# Side-chain requirements of a minibinder against a Microbacterium DUF559 protein

A surface that mixes charged and nonpolar groups poses a chemical problem: a binder must cover the nonpolar parts without leaving charges cut off from both water and a partner. The site examined here, on a DUF559 domain-containing protein from Microbacterium, placed a tryptophan and several aliphatic side chains among arginines and acidic residues.

Target sequence: MESPKETETRLLIVDAGLPEPVVQHEVREGQRLVARIDLAYPQWKIAIEYEGDGHRTDAAQWRRDIQRQRELEDRGWIVIRLTQLDLMDGSGAFLGRLRRAVAMRQA

Starting minibinder, 86 residues: MSERMVMRWVNEKEKSVNELKEVVKGSPKDEYSIFKEILEEWLEELEVAEEKVKEKGFSEELREKIEKLMEEIRELLKELEEEEER

A model of the two together, with the target as the first chain:
């Protein structure tokens, strides 16, 4: 089930003229689930992740995030992140990163 | 976007950067590229926030916090790059 922030992110992306991302996409290696990505463009291997308040304020959270990103990047994925600030009025930085990633993968 | 919301976001990022400084001390160098990717994303977000704070006339206190945090991130990026070269 998509969280409210993931819904806001999906709508922001579509309103910007980009294709609708896939919700809850599973990245697998054989039978092993590598990651479940909340919003993704699997055709381009782009993962889009909302990072909530308080994220990465302790070492354990940092370690989990680094391991997740490493596993995705090892399999050719680009991870694009956004925060609450992006959803409100600062979304240009997030959308710019996303557009660049899409443009690179369409080339 | 209110000044209070931006201040809260900046304070959360400051805590995250301070924690990353400790995480780096125990991390192998092959993790540094991921740390740098994240820090560079935060710099982009802070640059946008800085422009919005100026446009909306938010407090000098908030502008100074953003500038200080951006400088701390740049210093950490430089440290990571220097350590990769050793």
């Amino acid at each position: 089930m998509e969280s409210p922030k993931e819904t806001e992110t999906r709508l922001l992306i579509v309103d910007a003229g980009l294709p609708e991302p896939v919700v809850q996409h599973e990245v697998r290696e054989g039978q092993r689930l590598v990651a479940r990505i909340d919003l993704a463009y699997p055709q381009w291997k782009i993962a889009i992740e909302y990072e909530g308040d308080g994220h990465r304020t302790d070492a354990a959270q940092w370690r989990r995030d680094i391991q997740r990103q490493r596993e995705l990047e090892d399999r050719g994925w680009i991870v694009i992140r956004l925060t609450q600030l992006d959803l409100m009025d600062g979304s240009g930085a997030f959308l710019g990163r996303l557009r660049r990633a899409v443009a690179m993968r369409q080339a | 976007m209110s000044e209070r919301m931006v201040m809260r976001w900046v304070n959360e990022k400051e805590k995250s950067v301070n924690e990353l400084k400790e995480v780096v001390k125990g991390s192998p160098k092959d993790e540094y590229s991921i740390f740098k990717e994240i820090l560079e994303e935060w710099l982009e977000e802070l640059e946008v926030a800085e422009e919005k704070v100026k446009e909306k006339g938010f407090s000098e206190e908030l502008r100074e916090k953003i500038e200080k945090l951006m400088e701390e991130i740049r210093e950490l990026l430089k440290e990571l790059e220097e350590e990769e070269e050793r």

All structures were predicted, and all binding outcomes were computed from them rather than measured. Each mutant was compared with the baseline, the best design up to that point. Residues belong to the binder unless assigned to the target.

## Position 37 in helix 2

Between the starting design and the Lys15Glu+Glu37Asp mutant, neither was predicted to be the better binder. Position 15 only grazed target Thr57 with either charge. The shorter Asp37 lost a hydrogen bond to target Gln69 and remained near the like charge of target Glu73. Contacts elsewhere were both gained and lost, and neither swap was kept.

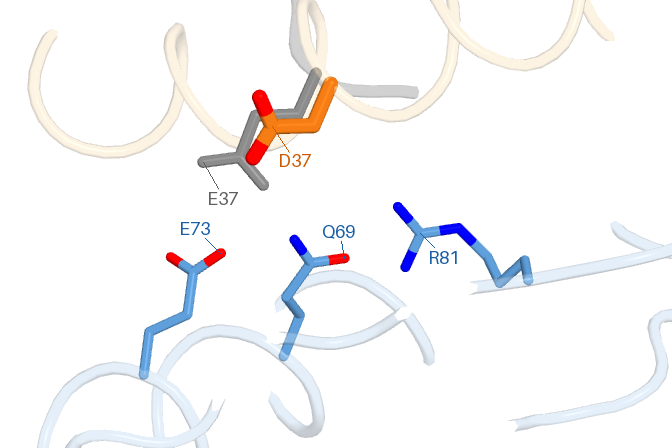
Glu37Asp is shown with the old side chain in gray, the new one in orange and target Gln69, Glu73 and Arg81 in blue. Only one of the repeated predictions is pictured each time, with dashes for its possible hydrogen bonds; some don't hold up in repeat predictions, and the text doesn't count them.

According to the prediction, Glu37His made the binder better at holding the target. Histidine exchanged the bond to target Gln69 for one to the backbone of target Val79, and Glu41 gained contacts with target Arg81, although helix 1 lost some of its own. Relief of the repulsion from target Glu73, which aspartate had preserved, probably contributed. This mutant became the baseline.

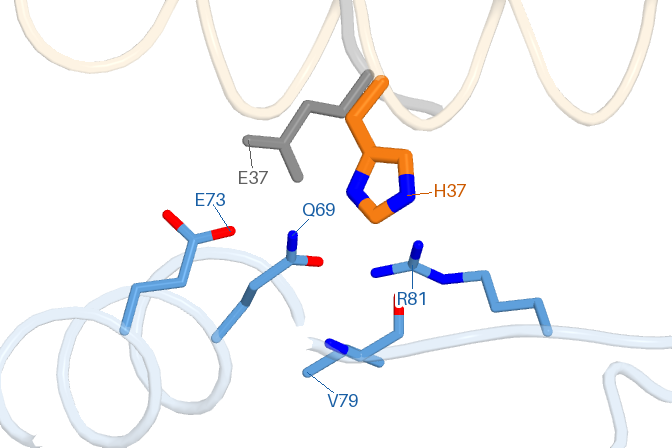
Glu37His is shown beside target Gln69, Glu73, Val79 and Arg81.

## Helix 1 and its flanking loops

With Ser27Gln, the binder was expected to bind far less tightly. Ser27, in the loop after helix 1, had hydrogen-bonded to target Arg63, with which glutamine made little contact. Salt bridges from Asp30 to target Arg70 and from Glu31 to target Arg63 also disappeared, suggesting that serine supported a local polar network. Serine was retained.

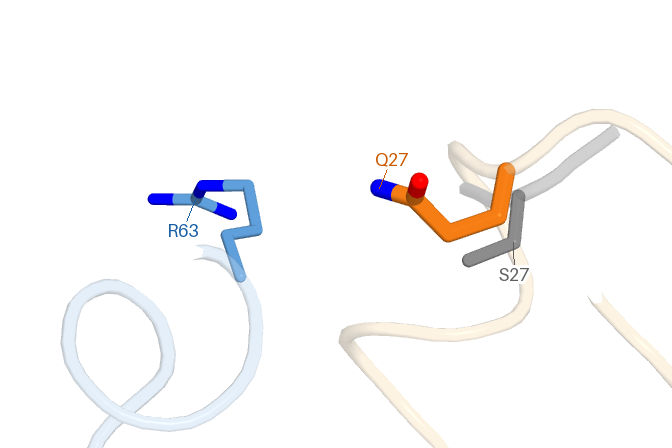
Ser27Gln is shown with target Arg63.

Neither the baseline nor the Glu19Val mutant emerged as the stronger predicted binder. Glutamate had rested against target Asp58 and Trp62 and hydrogen-bonded to the backbone of target Ala59. Valine gave up that bond but lay against target Thr57, Asp58, Ala59 and Trp62, perhaps an even trade. The baseline was unchanged.

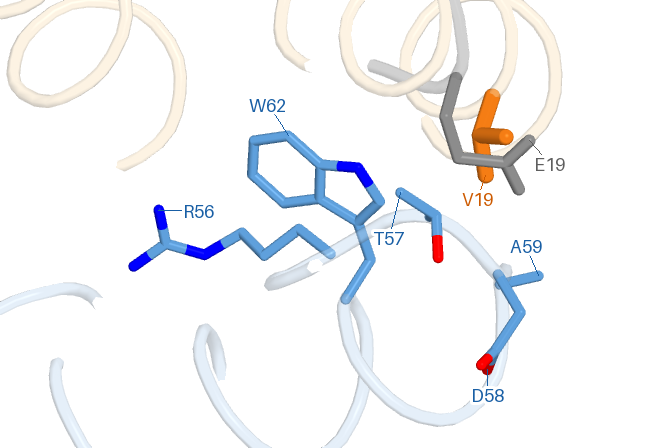
Glu19Val is shown with target Arg56, Thr57, Asp58, Ala59 and Trp62.

The prediction indicated that Ser27Ile weakened the binder's hold. Isoleucine, whose side chain cannot hydrogen-bond, made no lasting target contact, and Glu31 again lost its salt bridge to target Arg63. That both a polar and a nonpolar replacement fared worse suggested a need for the small hydroxyl side chain, and the swap was dropped.

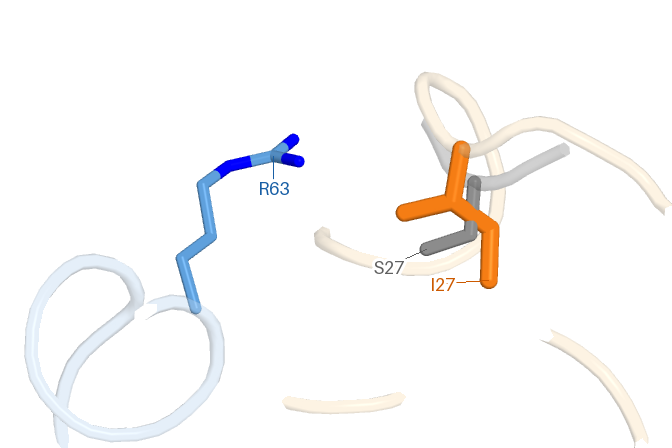
Ser27Ile is shown near target Arg63.

With Glu12Asp, tighter binding was expected. Glu12 had hydrogen-bonded to the backbone of target Gly54, whereas the shorter aspartate only brushed that residue. The contacts did not explain the gain. Asp12 was carried forward with His37.

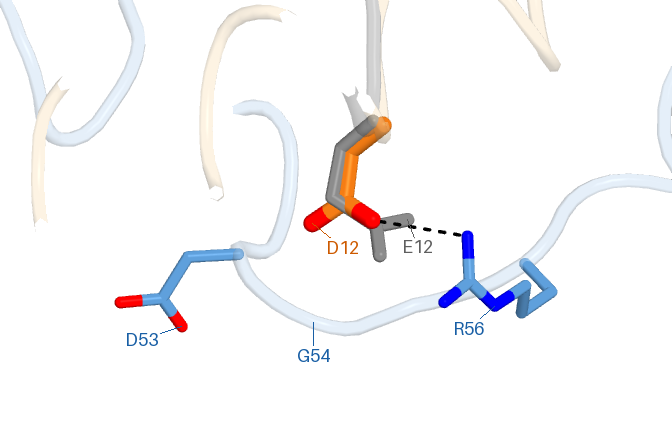
Glu12Asp is shown alongside target Asp53, Gly54 and Arg56.

Of the baseline and the Met1Ile mutant, the better predicted binder was the baseline. Both the flexible methionine and the branched isoleucine lay against target Met88 from the binder's N-terminus, so the contacts offered no reason for the difference. Met1 stayed.

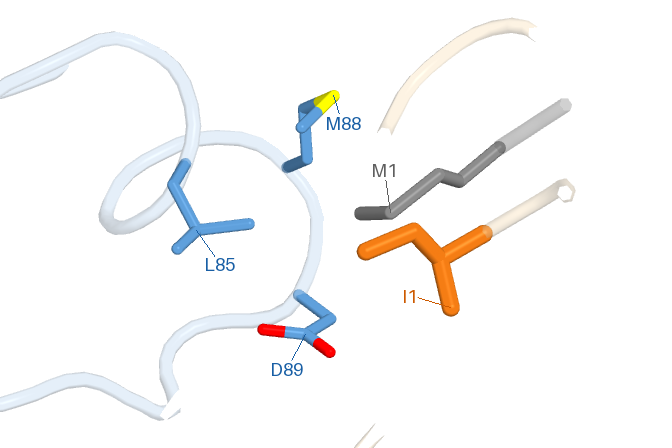
Met1Ile is shown with target Leu85, Met88 and Asp89.

## The acidic face of helix 2

In the prediction, Glu41Asp left the binder much worse at holding the target. Glu41 had formed salt bridges with target Arg81 and Arg97, lain against both and hydrogen-bonded to the backbone of the former. Of these contacts, aspartate kept only the salt bridge to target Arg81. Since the charge was unchanged, the reach of one extra methylene appeared decisive, and glutamate was retained.

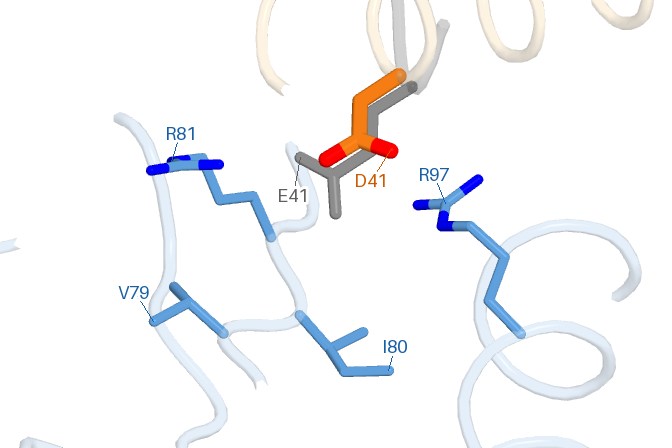
Glu41Asp is shown among target Val79, Ile80, Arg81 and Arg97.

The Glu45Lys mutant was expected to bind less tightly. Glu45 had paired with target Arg97 while sitting near the like charge of target Asp86. Lysine instead paired with that aspartate, touched target Thr83 and hydrogen-bonded to the backbone of target Arg81. These gains apparently did not offset the lost arginine pairing and reduced packing by Glu44 and Val48. The swap was not kept.

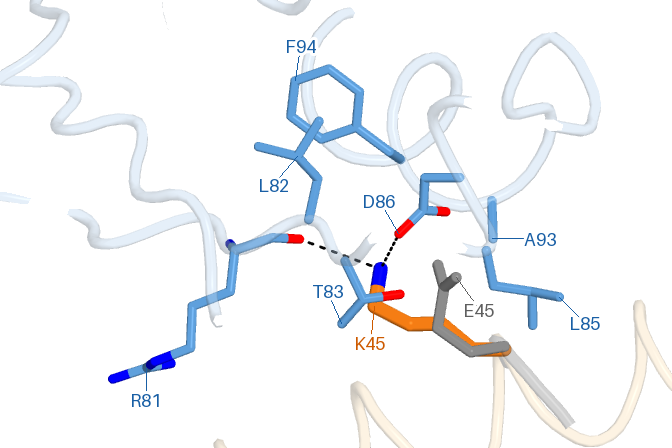
Glu45Lys is shown with nearby target residues, including Arg81, Thr83, Asp86 and Ala93.

## The patch around target Trp62

Of the baseline and the Phe35Arg mutant, the baseline was by far the better predicted binder. Phe35 had rested on target Ile66, but the mutant could not be placed reliably on the target, leaving its contacts unknown. The cost of burying a charge against a nonpolar patch was a plausible cause. The swap was discarded.

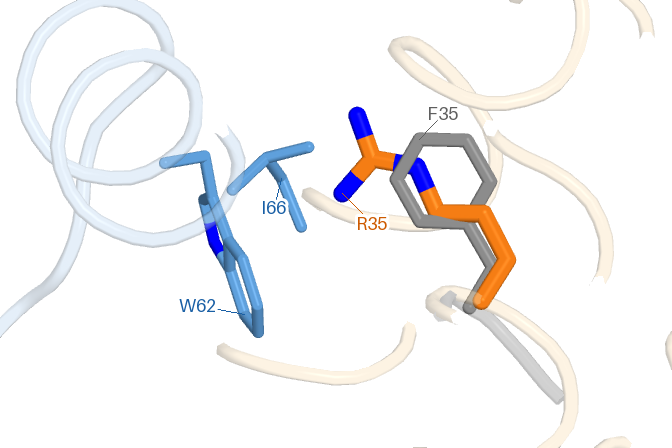
Phe35Arg is shown with target Trp62 and Ile66, with the mutant laid onto the earlier design's pose.

According to the prediction, Phe35Leu+Trp42Tyr improved the binder's hold. Leu35 preserved the contact with target Ile66 and added target Trp62. Trp42 had hydrogen-bonded to target Glu51 and touched target Trp62, whereas Tyr42 lay along target Arg56 and hydrogen-bonded to it. Lys15 and Ser16 also gained contacts. The smaller side chains may have let both helices settle more closely, but neither swap was tested alone. Both entered the baseline.

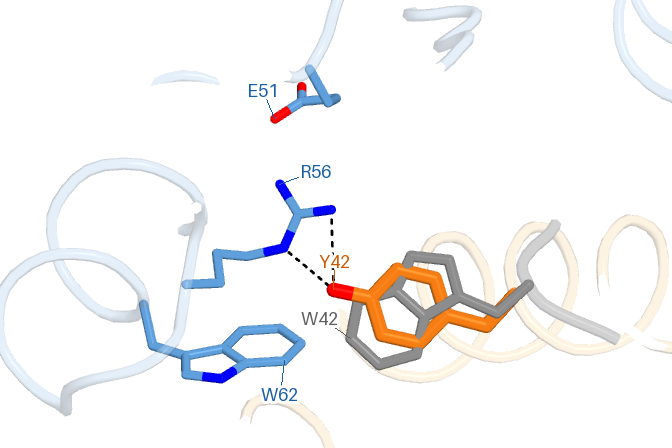
Trp42Tyr is shown with target Glu51, Arg56 and Trp62.

With Ile38Tyr, the binder was expected to bind about as tightly as before. Tyrosine kept isoleucine's contacts with target Trp62 and Arg81, reached target Arg56, and hydrogen-bonded to target Arg81 and the backbone of target Asp65. However, His37 and Glu41 lost hydrogen bonds, so the larger ring seemed to gain at its neighbours' expense. Ile38 remained.

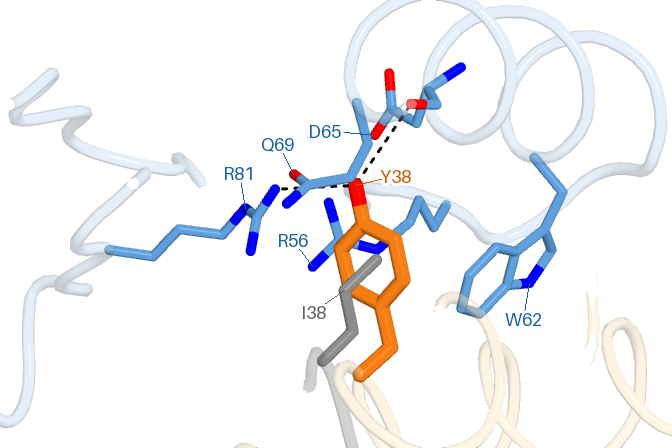
Ile38Tyr is shown among target Arg56, Trp62, Asp65, Gln69 and Arg81.

Between the baseline and the Ser16Thr mutant, the prediction favored the baseline. Threonine added packing against target Trp62 but lost serine's hydrogen bond to the backbone of target Arg56, while Lys15 and Tyr42 lost packing contacts. The extra methyl group may have crowded this part of helix 1, despite new polar contacts with target Glu51 elsewhere. Serine was kept.

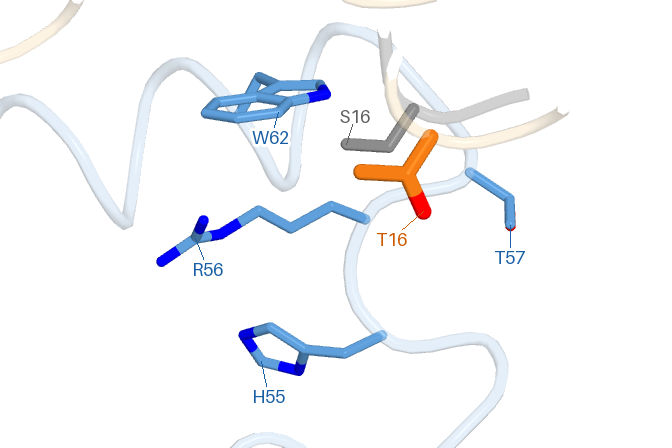
Ser16Thr is shown beside target His55, Arg56, Thr57 and Trp62.

## Position 49 in helix 2

Ala49Met was predicted to make the binder worse at holding the target. Alanine had scarcely reached target Leu85, whereas methionine packed against it. Such a nonpolar contact would ordinarily be favorable, so the loss went unexplained. Ala49 was retained.

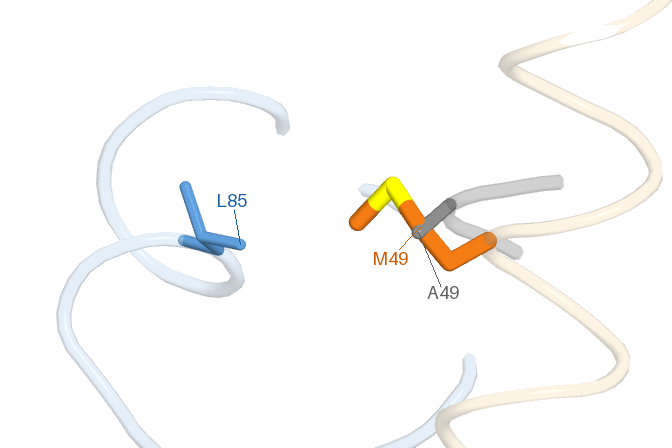
Ala49Met is shown with target Leu85.

## Positions 19 and 20 in helix 1

With Leu20Ala, the binder was expected to bind more tightly. Like leucine, alanine touched target Trp62, while Ser16 gained a hydrogen bond to that tryptophan and Met1 met target Asp89. Removing bulk may have allowed a better fit around the indole ring. This mutant became the baseline.

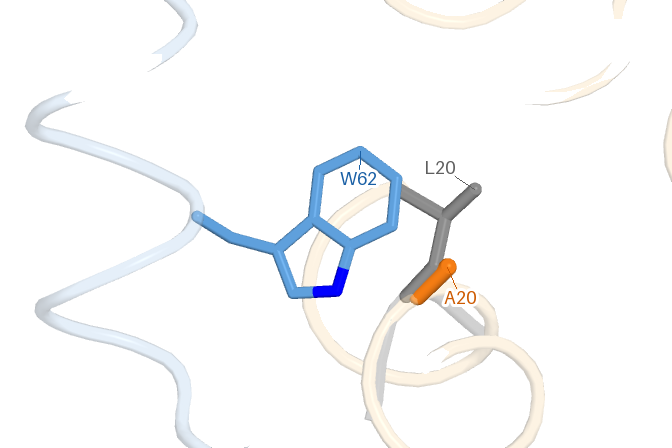
Leu20Ala is shown next to target Trp62.

When Glu19Val was tested on this baseline, neither design was predicted to bind better. Both side chains lay against target Thr57, Asp58, Ala59 and Trp62, and only glutamate hydrogen-bonded to the backbone of target Ala59. Together with the earlier tie, this suggested that the bond contributed little net stability. Glu19 stayed.

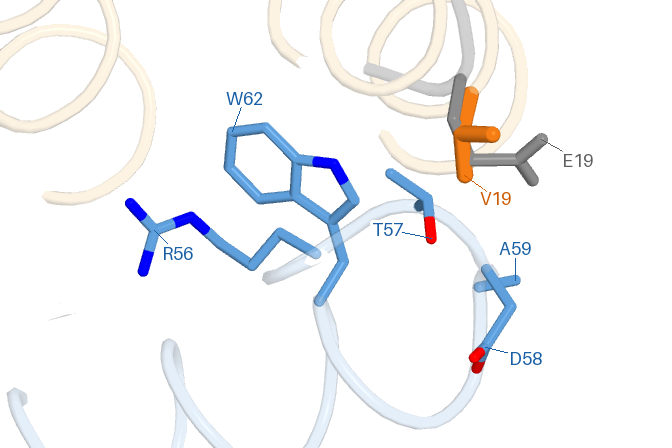
Glu19Val is shown against target Arg56, Thr57, Asp58, Ala59 and Trp62.

## The whole interface

The best design carried Glu12Asp+Leu20Ala+Phe35Leu+Glu37His+Trp42Tyr. It was predicted to bind far better than the starting design, and its interface was modelled with confidence.

Final sequence: MSERMVMRWVNDKEKSVNEAKEVVKGSPKDEYSILKHILEEYLEELEVAEEKVKEKGFSEELREKIEKLMEEIRELLKELEEEEER

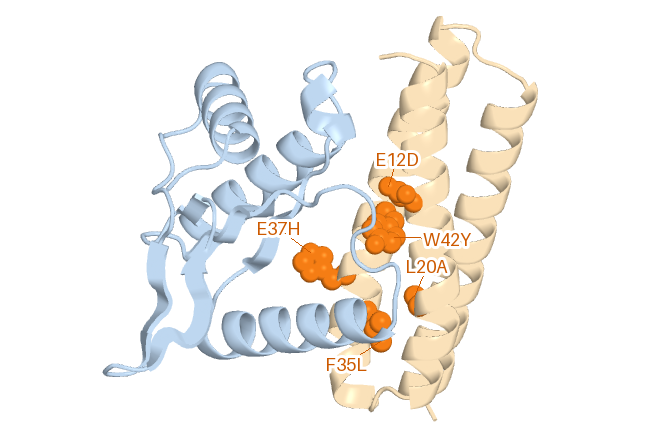
The final complex is shown with the target in pale blue, the binder in pale orange and side chains that differ from the start as orange spheres.

Around target Arg56, Trp62 and Ile66, the predictions favored small residues on helix 1 (Ser16 and Ala20) and, on helix 2, a nonpolar Leu35 together with a hydrogen-bonding aromatic Tyr42. Target Arg81 and Arg97 were best served by acids, above all a full-length glutamate at 41, supported by Glu45. Near target Glu73, histidine at 37 was preferred to either acid. Ser27 outperformed both replacements, although its bond to target Arg63 was absent from the final model. Asp12 and Met1 were favored for unclear reasons, while position 19 tolerated valine and position 38 tyrosine.

The predictions argued against arginine at 35, a shorter acid at 41, charge reversal at 45, and added bulk at 16, 27 or 49. New contacts alone were a poor guide to predicted binding, particularly when neighbouring side chains lost theirs.